Engineer: The binder covers a patch of loops, a short helix and neighboring strand residues on bacterial dTDP-4-dehydrorhamnose 3,5-epimerase.

Target sequence: MHITETGLPGLRLLTPQAHRDERGFFLETYRESFFDTLTHGQRFVQDNHARSEDAGVLRGLHFQLPPMTQAKLVWAVQGSIYDVAVDLREGSPTFGRWFGCTLTAASFQRIYVPRGFAHGYMTLEPGTEVMYKVDAYYAPALEQGLPWNDPDIGITWPDMTPILSAKDQRHGTFRDFRTPFSFTPDTEHA

Starting minibinder, 66 residues: SSDPRYRSPESYAGQRAREIEEQREKVAELAAALIMAMRQGYSPRTIERLATLLIAAIEKLRELSQ

Structure prediction before any mutation:
């Protein structure tokens, strides 16, 4: 498993080693002993699978409030997405900054999104399927969001007309957002 | 249209009943989250945010139930 830094502390791209032959491929999607250092001992507790029939389906930006804050491990198993994360951690050197990347089924690349980020993605192909692991259960009463097109975040999405849920069109703005998250620098002592 | 998978659109009364039940679930979830945050020693800011959301959810449930 190869780790690529993103410039946002703790947000990381992961590229597993795929073993290929004429029948297809094999790779490990998750190994707890590898992820323990990234997660600081937090365990993934729920796996989710989403399929979007159209290209341009945009889901986000989402987060869950404490005490049900989520880290996520996200990848595409069919098609491709443009995946975005926004640093919402008060005191972070990158507070309010965003990172985006294309995740494709063929690349096997996945993103680890730490607790304290807003997350979303736009599908780039019809029939795109996304899987993700989370370290806290889905808690819809604690789910909140920020606008995908918020002018103060300034995300540059692929040039497609997005298809959003009604809920994702009605989030409060980043300017009015008072983050519940705090930045804790990684330390060598545990 | 005798496809056995076809169903009629949900009635207005059925939609309202679903809204009330969903709002009850939201109130219960926020109450449990507030208790969990208090027990786990989350900050006063987190406690106040959860309490504010809970109060608003209770008021919305009362309005839906009138």
């Amino acid at each position: 498993m190869h780790i690529t830094e993103t410039g946002l502390p703790g947000l990381r791209l992961l590229t597993p080693q795929a073993h290929r032959d004429e029948r297809g491929f094999f790779l490990e999607t998750y190994r707890e002993s590898f992820f323990d250092t990234l997660t600081h001992g937090q365990r993934f507790v729920q796996d989710n699978h989403a399929r979007s029939e159209d290209a341009g389906v945009l889901r986000g930006l989402h987060f869950q409030l404490p005490p049900m804050t989520q880290a996520k491990l996200v990848w595409a198993v069919q098609g491709s997405i443009y995946d975005v994360a926004v640093d919402l951690r008060e005191g972070s050197p990158t507070f309010g900054r965003w990172f985006g990347c294309t995740l494709t089924a063929a690349s096997f690349q996945r993103i680890y999104v730490p607790r304290g980020f807003a997350h979303g993605y736009m599908t780039l192909e019809p029939g795109t399927e996304v899987m993700y692991k989370v370290d806290a259960y889905y808690a819809p009463a604690l789910e909140q969001g920020l606008p995908w097109n918020d002018p103060d975040i300034g995300i540059t999405w692929p040039d497609m007309t997005p298809i959003l849920s009604a809920k994702d069109q009605r989030h409060g703005t980043f300017r009015d957002f008072r983050t519940p998250f705090s930045f804790t620098p990684d330390t060598e002592h545990a | 249209s005798s496809d056995p998978r076809y169903r009629s659109p949900e009635s207005y009364a059925g939609q309202r009943a679903r809204e009330i039940e969903e709002q009850r679930e939201k109130v219960a979830e926020l109450a449990a989250a507030l208790i969990m945050a208090m027990r786990q020693g989350y900050s006063p800011r987190t406690i106040e945010r959860l309490a504010t959301l809970l109060i608003a959810a209770i008021e919305k449930l009362r309005e839906l139930s009138q």

How do they meet?

Analyst: The binder's first helix lies against target Pro67 and Ala139 through Leu142, while its second reaches target Leu65, Glu90, Arg178 and Pro180. All structures and binding effects here are computed, and none has been checked by experiment.

Engineer: Each trial modifies the parent, the best design so far. What do the binder replacements Ser2Tyr, Arg49Trp and Ile58Gln do?

Analyst: They are predicted to improve binding, and all three enter the parent. On the second helix, Arg49 touches target Leu65 and Pro180 and hydrogen-bonds to the Arg178 backbone. Tryptophan gives up that bond but adds target Phe63, Gln144 and Phe177. Its broad ring probably suits this largely nonpolar patch. Binder positions 2 and 58 make no lasting contact, though their effects aren't separated out.

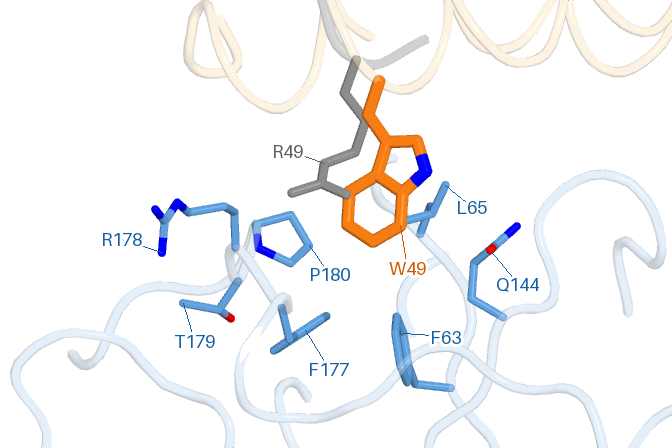
Arg49Trp, old side chain gray and new orange, with target residues including Phe63, Leu65, Phe177 and Pro180 in blue. Each close-up shows one of several predicted models, with close polar atoms joined by dashes; some don't hold up in repeat predictions, and the text doesn't count them.

Engineer: What about Tyr2Phe, Leu30Ser and Leu53Val?

Analyst: Predicted binding is essentially unchanged, so the parent stays. Serine keeps little of Leu30's contact from the first helix to target Ala141. Binder position 53 only grazes the target with either side chain, and position 2 stays clear, so neither leucine seems essential.

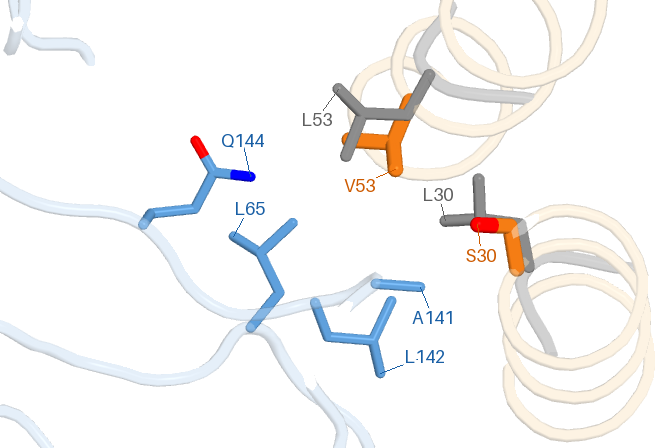
Leu53Val and Leu30Ser with target Leu65, Ala141, Leu142 and Gln144.

Engineer: And Arg5Leu, Leu50Phe and Leu53Arg?

Analyst: These are expected to reduce affinity sharply. In the parent, Leu50 on the second helix rests against target Leu65, but the variant has no reliable placement. A bulkier ring or a new charge beside that nonpolar residue could be responsible.

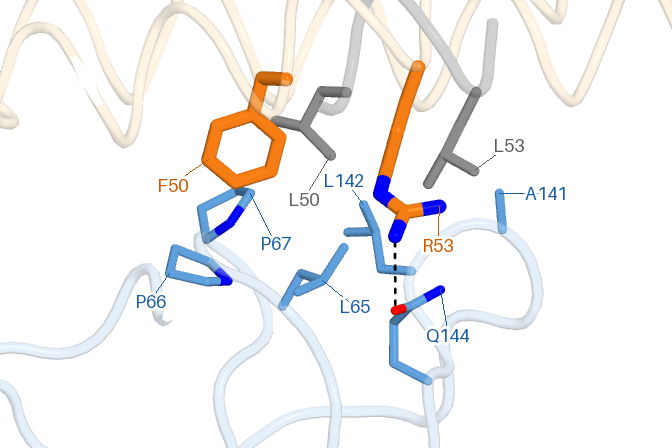
Leu50Phe and Leu53Arg with target Leu65, Pro67, Leu142 and Gln144.

Engineer: How do Ser1Thr, Glu29Asn and Ala33Gly fare?

Analyst: They are predicted to impair binding severely, leaving the bound arrangement uncertain. The parent's Glu29 hydrogen-bonds to the backbone of target Ala141, and its Ala33 nestles against target Pro67 and Leu142. Glycine removes that methyl group and may loosen the first helix, but asparagine could also contribute.

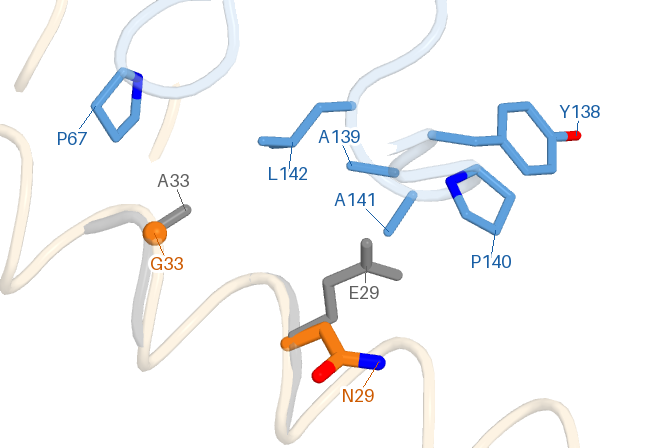
Glu29Asn and Ala33Gly, overlaid on the parent's pose, with target Pro67, Ala141 and Leu142.

Engineer: What happens with Ala33Val and Arg45Tyr?

Analyst: The pair is expected to reduce affinity greatly. Tyrosine on the second helix lies along target Arg178 through Pro180 but forfeits Arg45's salt bridge to target Glu90. Valine keeps alanine's partners, yet binder Glu29 loses its hydrogen bond. Lost charge pairing and crowding are both plausible causes.

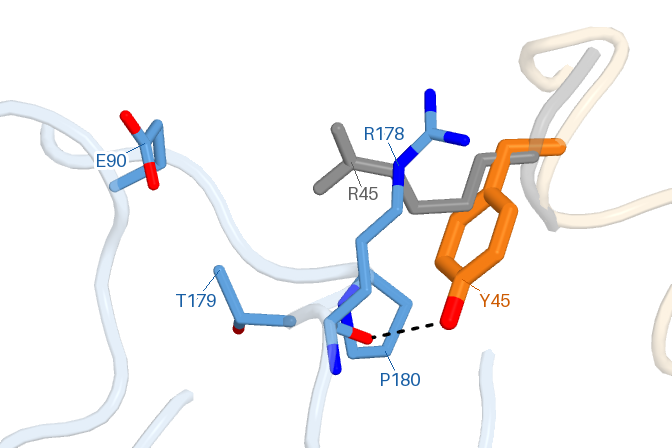
Arg45Tyr with target Glu90, Arg178, Thr179 and Pro180.

Engineer: And Lys26Gln, Leu30Glu and Ala33Ile?

Analyst: This trial is predicted to impair binding. Binder positions 26 and 30 lose most or all of their contact with target Ala141. Isoleucine still meets target Pro67 and Leu142, but binder Glu29 loses its hydrogen bond and Trp49 leaves target Phe63. Despite some new second-helix contacts, the first helix seems to fit less well.

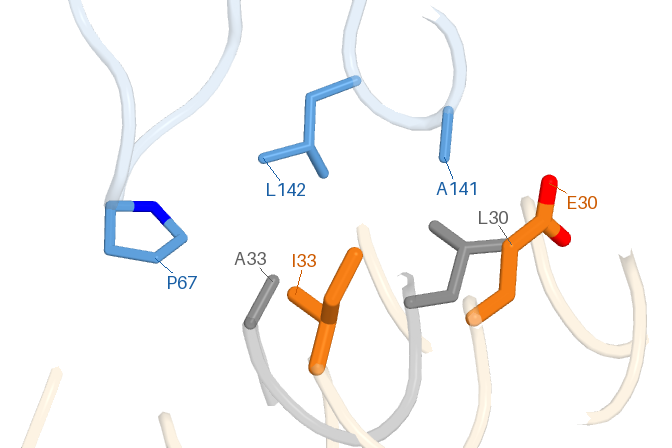
Ala33Ile and Leu30Glu with target Pro67, Ala141 and Leu142.

Engineer: What about Ser1Asn, Glu29Asp and Leu53Asp?

Analyst: They are expected to reduce affinity substantially, and no dependable complex emerges. Aspartate may be too short to replace Glu29 against target Ala141, while binder Asp53 would bring charge near target Leu65. Neither explanation is isolated.

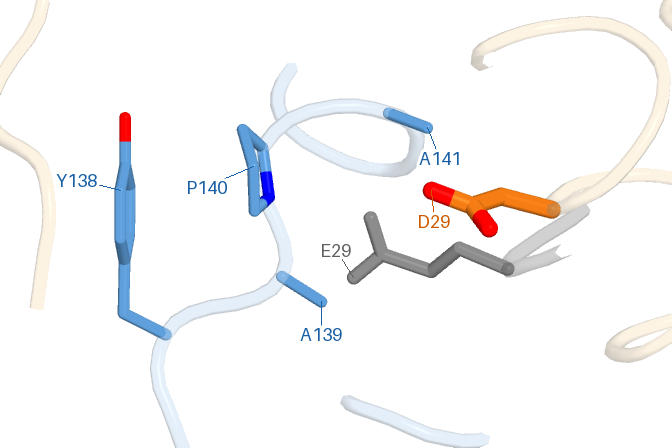
Glu29Asp with target Tyr138, Ala139, Pro140 and Ala141.

Engineer: How about Arg5Ser, Ala37Tyr and Thr46Met?

Analyst: Together they are predicted to impair binding badly. Tyrosine on the first helix gains a hydrogen bond to the backbone of target Pro66, and position 46 on the second trades target Pro66 for Pro180. Meanwhile binder Arg45 loses its salt bridge, Ala33 leaves target Leu142, and binder Tyr42 leaves target Pro67. The larger side chains may displace their neighbors.

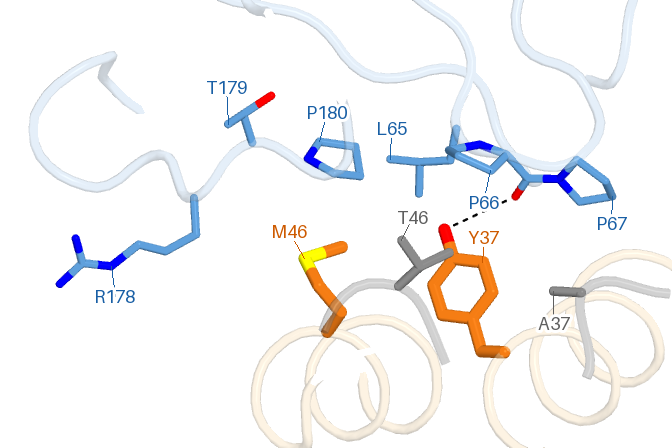
Thr46Met and Ala37Tyr with target Pro66, Pro67 and Pro180.

Engineer: What do Tyr2Trp, Arg5Thr and Leu50Phe do?

Analyst: They are expected to reduce affinity steeply, with no trustworthy docking. Of these binder positions, only 50 touches the target in the parent, which strengthens the suspicion that phenylalanine fits poorly beside target Leu65.

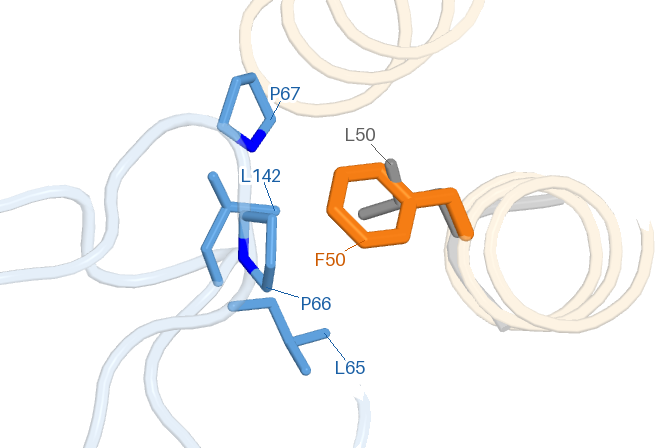
Leu50Phe, overlaid on the parent's pose, with target Leu65, Pro66, Pro67 and Leu142.

Engineer: And Ser1Val with Leu50Gln?

Analyst: This pair is predicted to impair binding severely, and the binder cannot be placed with confidence. Its Ser1 has no stable contact to lose, so the likelier cause is a polar amide replacing leucine against target Leu65.

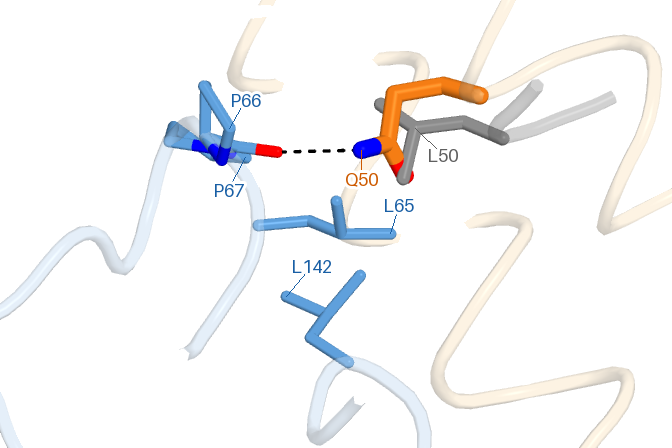
Leu50Gln with target Leu65, Pro66, Pro67 and Leu142.

Engineer: What about Lys26Thr, Met36Leu and Leu50Val?

Analyst: Expected affinity is about the same, and the parent is retained. Threonine only brushes target Ala141, while leucine preserves methionine's contact with target Pro67. Valine exchanges target Leu65 for Leu142, suggesting that binder position 50 accepts a smaller aliphatic side chain.

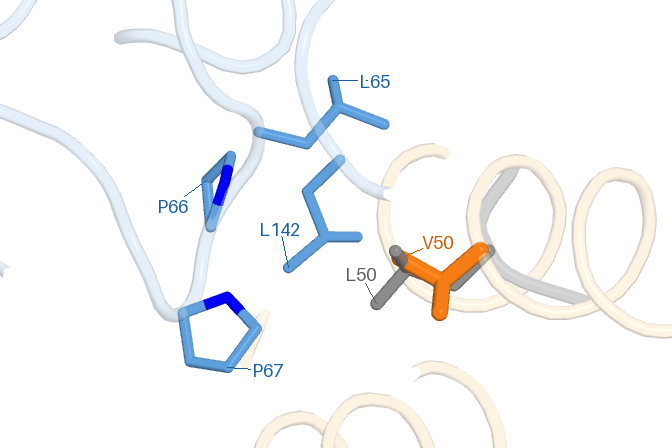
Leu50Val with target Leu65, Pro66, Pro67 and Leu142.

Engineer: How do Arg5His and Glu29Tyr fare?

Analyst: They leave predicted binding level, so neither is kept. Binder position 5 remains off the interface. Tyrosine loses glutamate's hydrogen bond but still covers target Ala139 and Ala141 and adds Leu142, so extra packing may compensate.

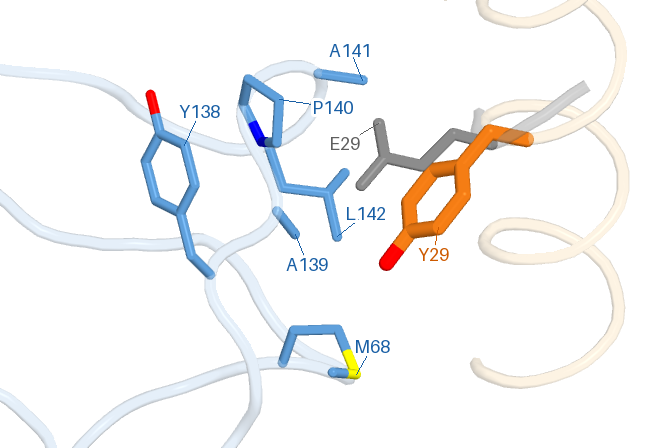
Glu29Tyr with target Ala139, Ala141 and Leu142.

Engineer: And Lys26Ala with Thr46Val?

Analyst: These are expected to enhance affinity, and both join the parent. Valine keeps threonine's contact with target Pro66 and adds Pro180. Swapping a hydroxyl for a methyl plausibly suits those nonpolar rings without much added bulk. Alanine largely withdraws from target Ala141, while binder Leu30 gains target Leu142. Either replacement may contribute.

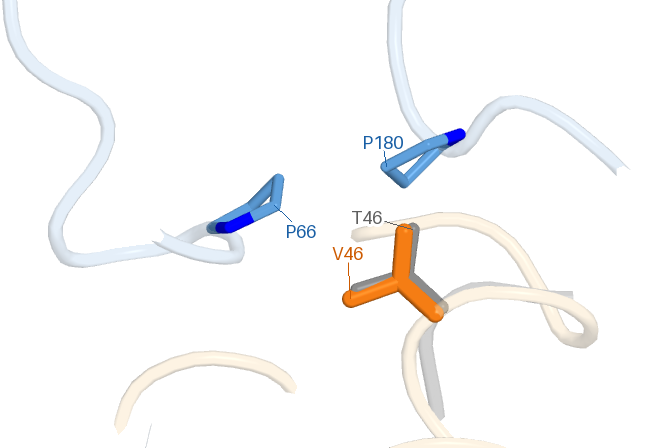
Thr46Val with target Pro66 and Pro180.

Engineer: What happens with Leu30Trp, Val46Tyr and Leu50Phe?

Analyst: They are predicted to impair binding heavily, and no convincing complex forms. The parent's aliphatic side chains here fit against target Leu65, Pro66, Ala141, Leu142 and Pro180. Three aromatic replacements probably overfill that space.

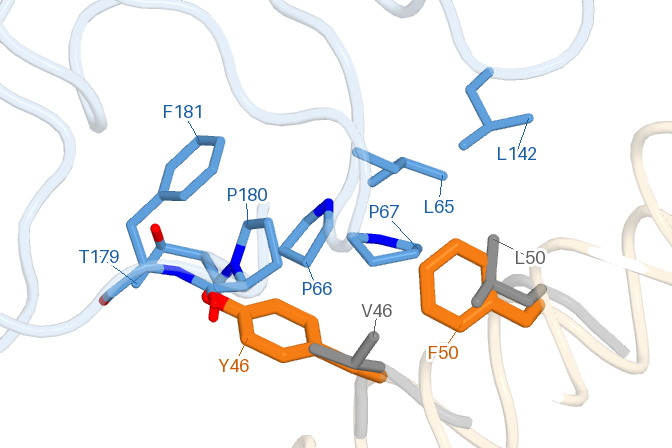
Val46Tyr and Leu50Phe, overlaid on the parent's pose, with target Leu65, Pro66, Leu142 and Pro180.

Engineer: And Ala28Arg with Glu29Val?

Analyst: Affinity is expected to hold steady, so the parent stands. Binder position 28 has no lasting contact either way. Valine still touches target Ala141 and Leu142 without the hydrogen bond, while binder Leu30 and Leu50 lose target Leu142. The contacts don't explain why those losses cost so little.

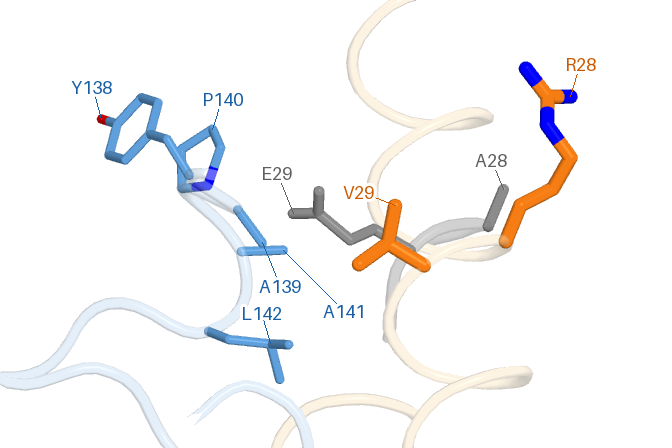
Glu29Val and Ala28Arg with target Ala139, Ala141 and Leu142.

Engineer: Which design is best overall?

Analyst: The one carrying Ser2Tyr, Lys26Ala, Thr46Val, Arg49Trp and Ile58Gln. It is predicted to improve binding greatly over the start, with a confidently modeled interface.

Its sequence: SYDPRYRSPESYAGQRAREIEEQREAVAELAAALIMAMRQGYSPRVIEWLATLLIAAQEKLRELSQ

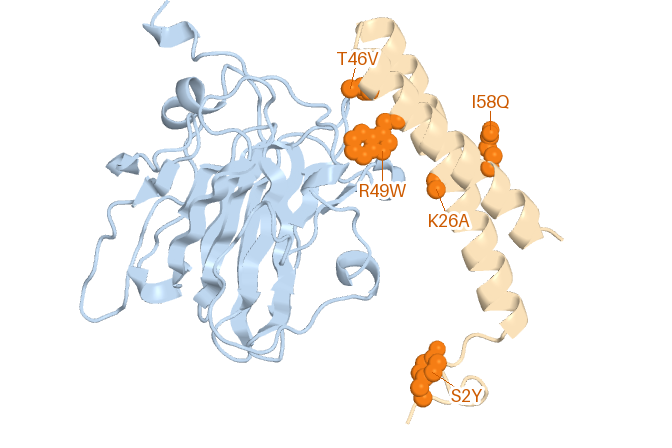
The whole final complex, target pale blue and binder pale orange, with side chains that differ from the start as orange spheres.

Engineer: What does this target want from a binder?

Analyst: The predictions favor closely fitted nonpolar contacts. On the binder's second helix, that means tryptophan at 49 against target Phe63, Leu65 and Phe177, valine at 46 between target Pro66 and Pro180, and leucine or valine at 50. Beside them, binder Arg45 pairs with target Glu90.

On the first helix, they favor alanine at 33 and methionine or leucine at 36, which join the binder's loop residue Tyr42 around target Pro67. Binder position 29 accepts glutamate, tyrosine or valine, so its hydrogen bond appears optional, and position 30 tolerates serine as well as leucine.

They disfavor phenylalanine or glutamine at binder position 50, bulky residues at 37 and 46, glycine or branched residues at 33, asparagine or aspartate at 29, charge at 53, and losing the salt bridge. Each caution is an inference from replacements made in combination.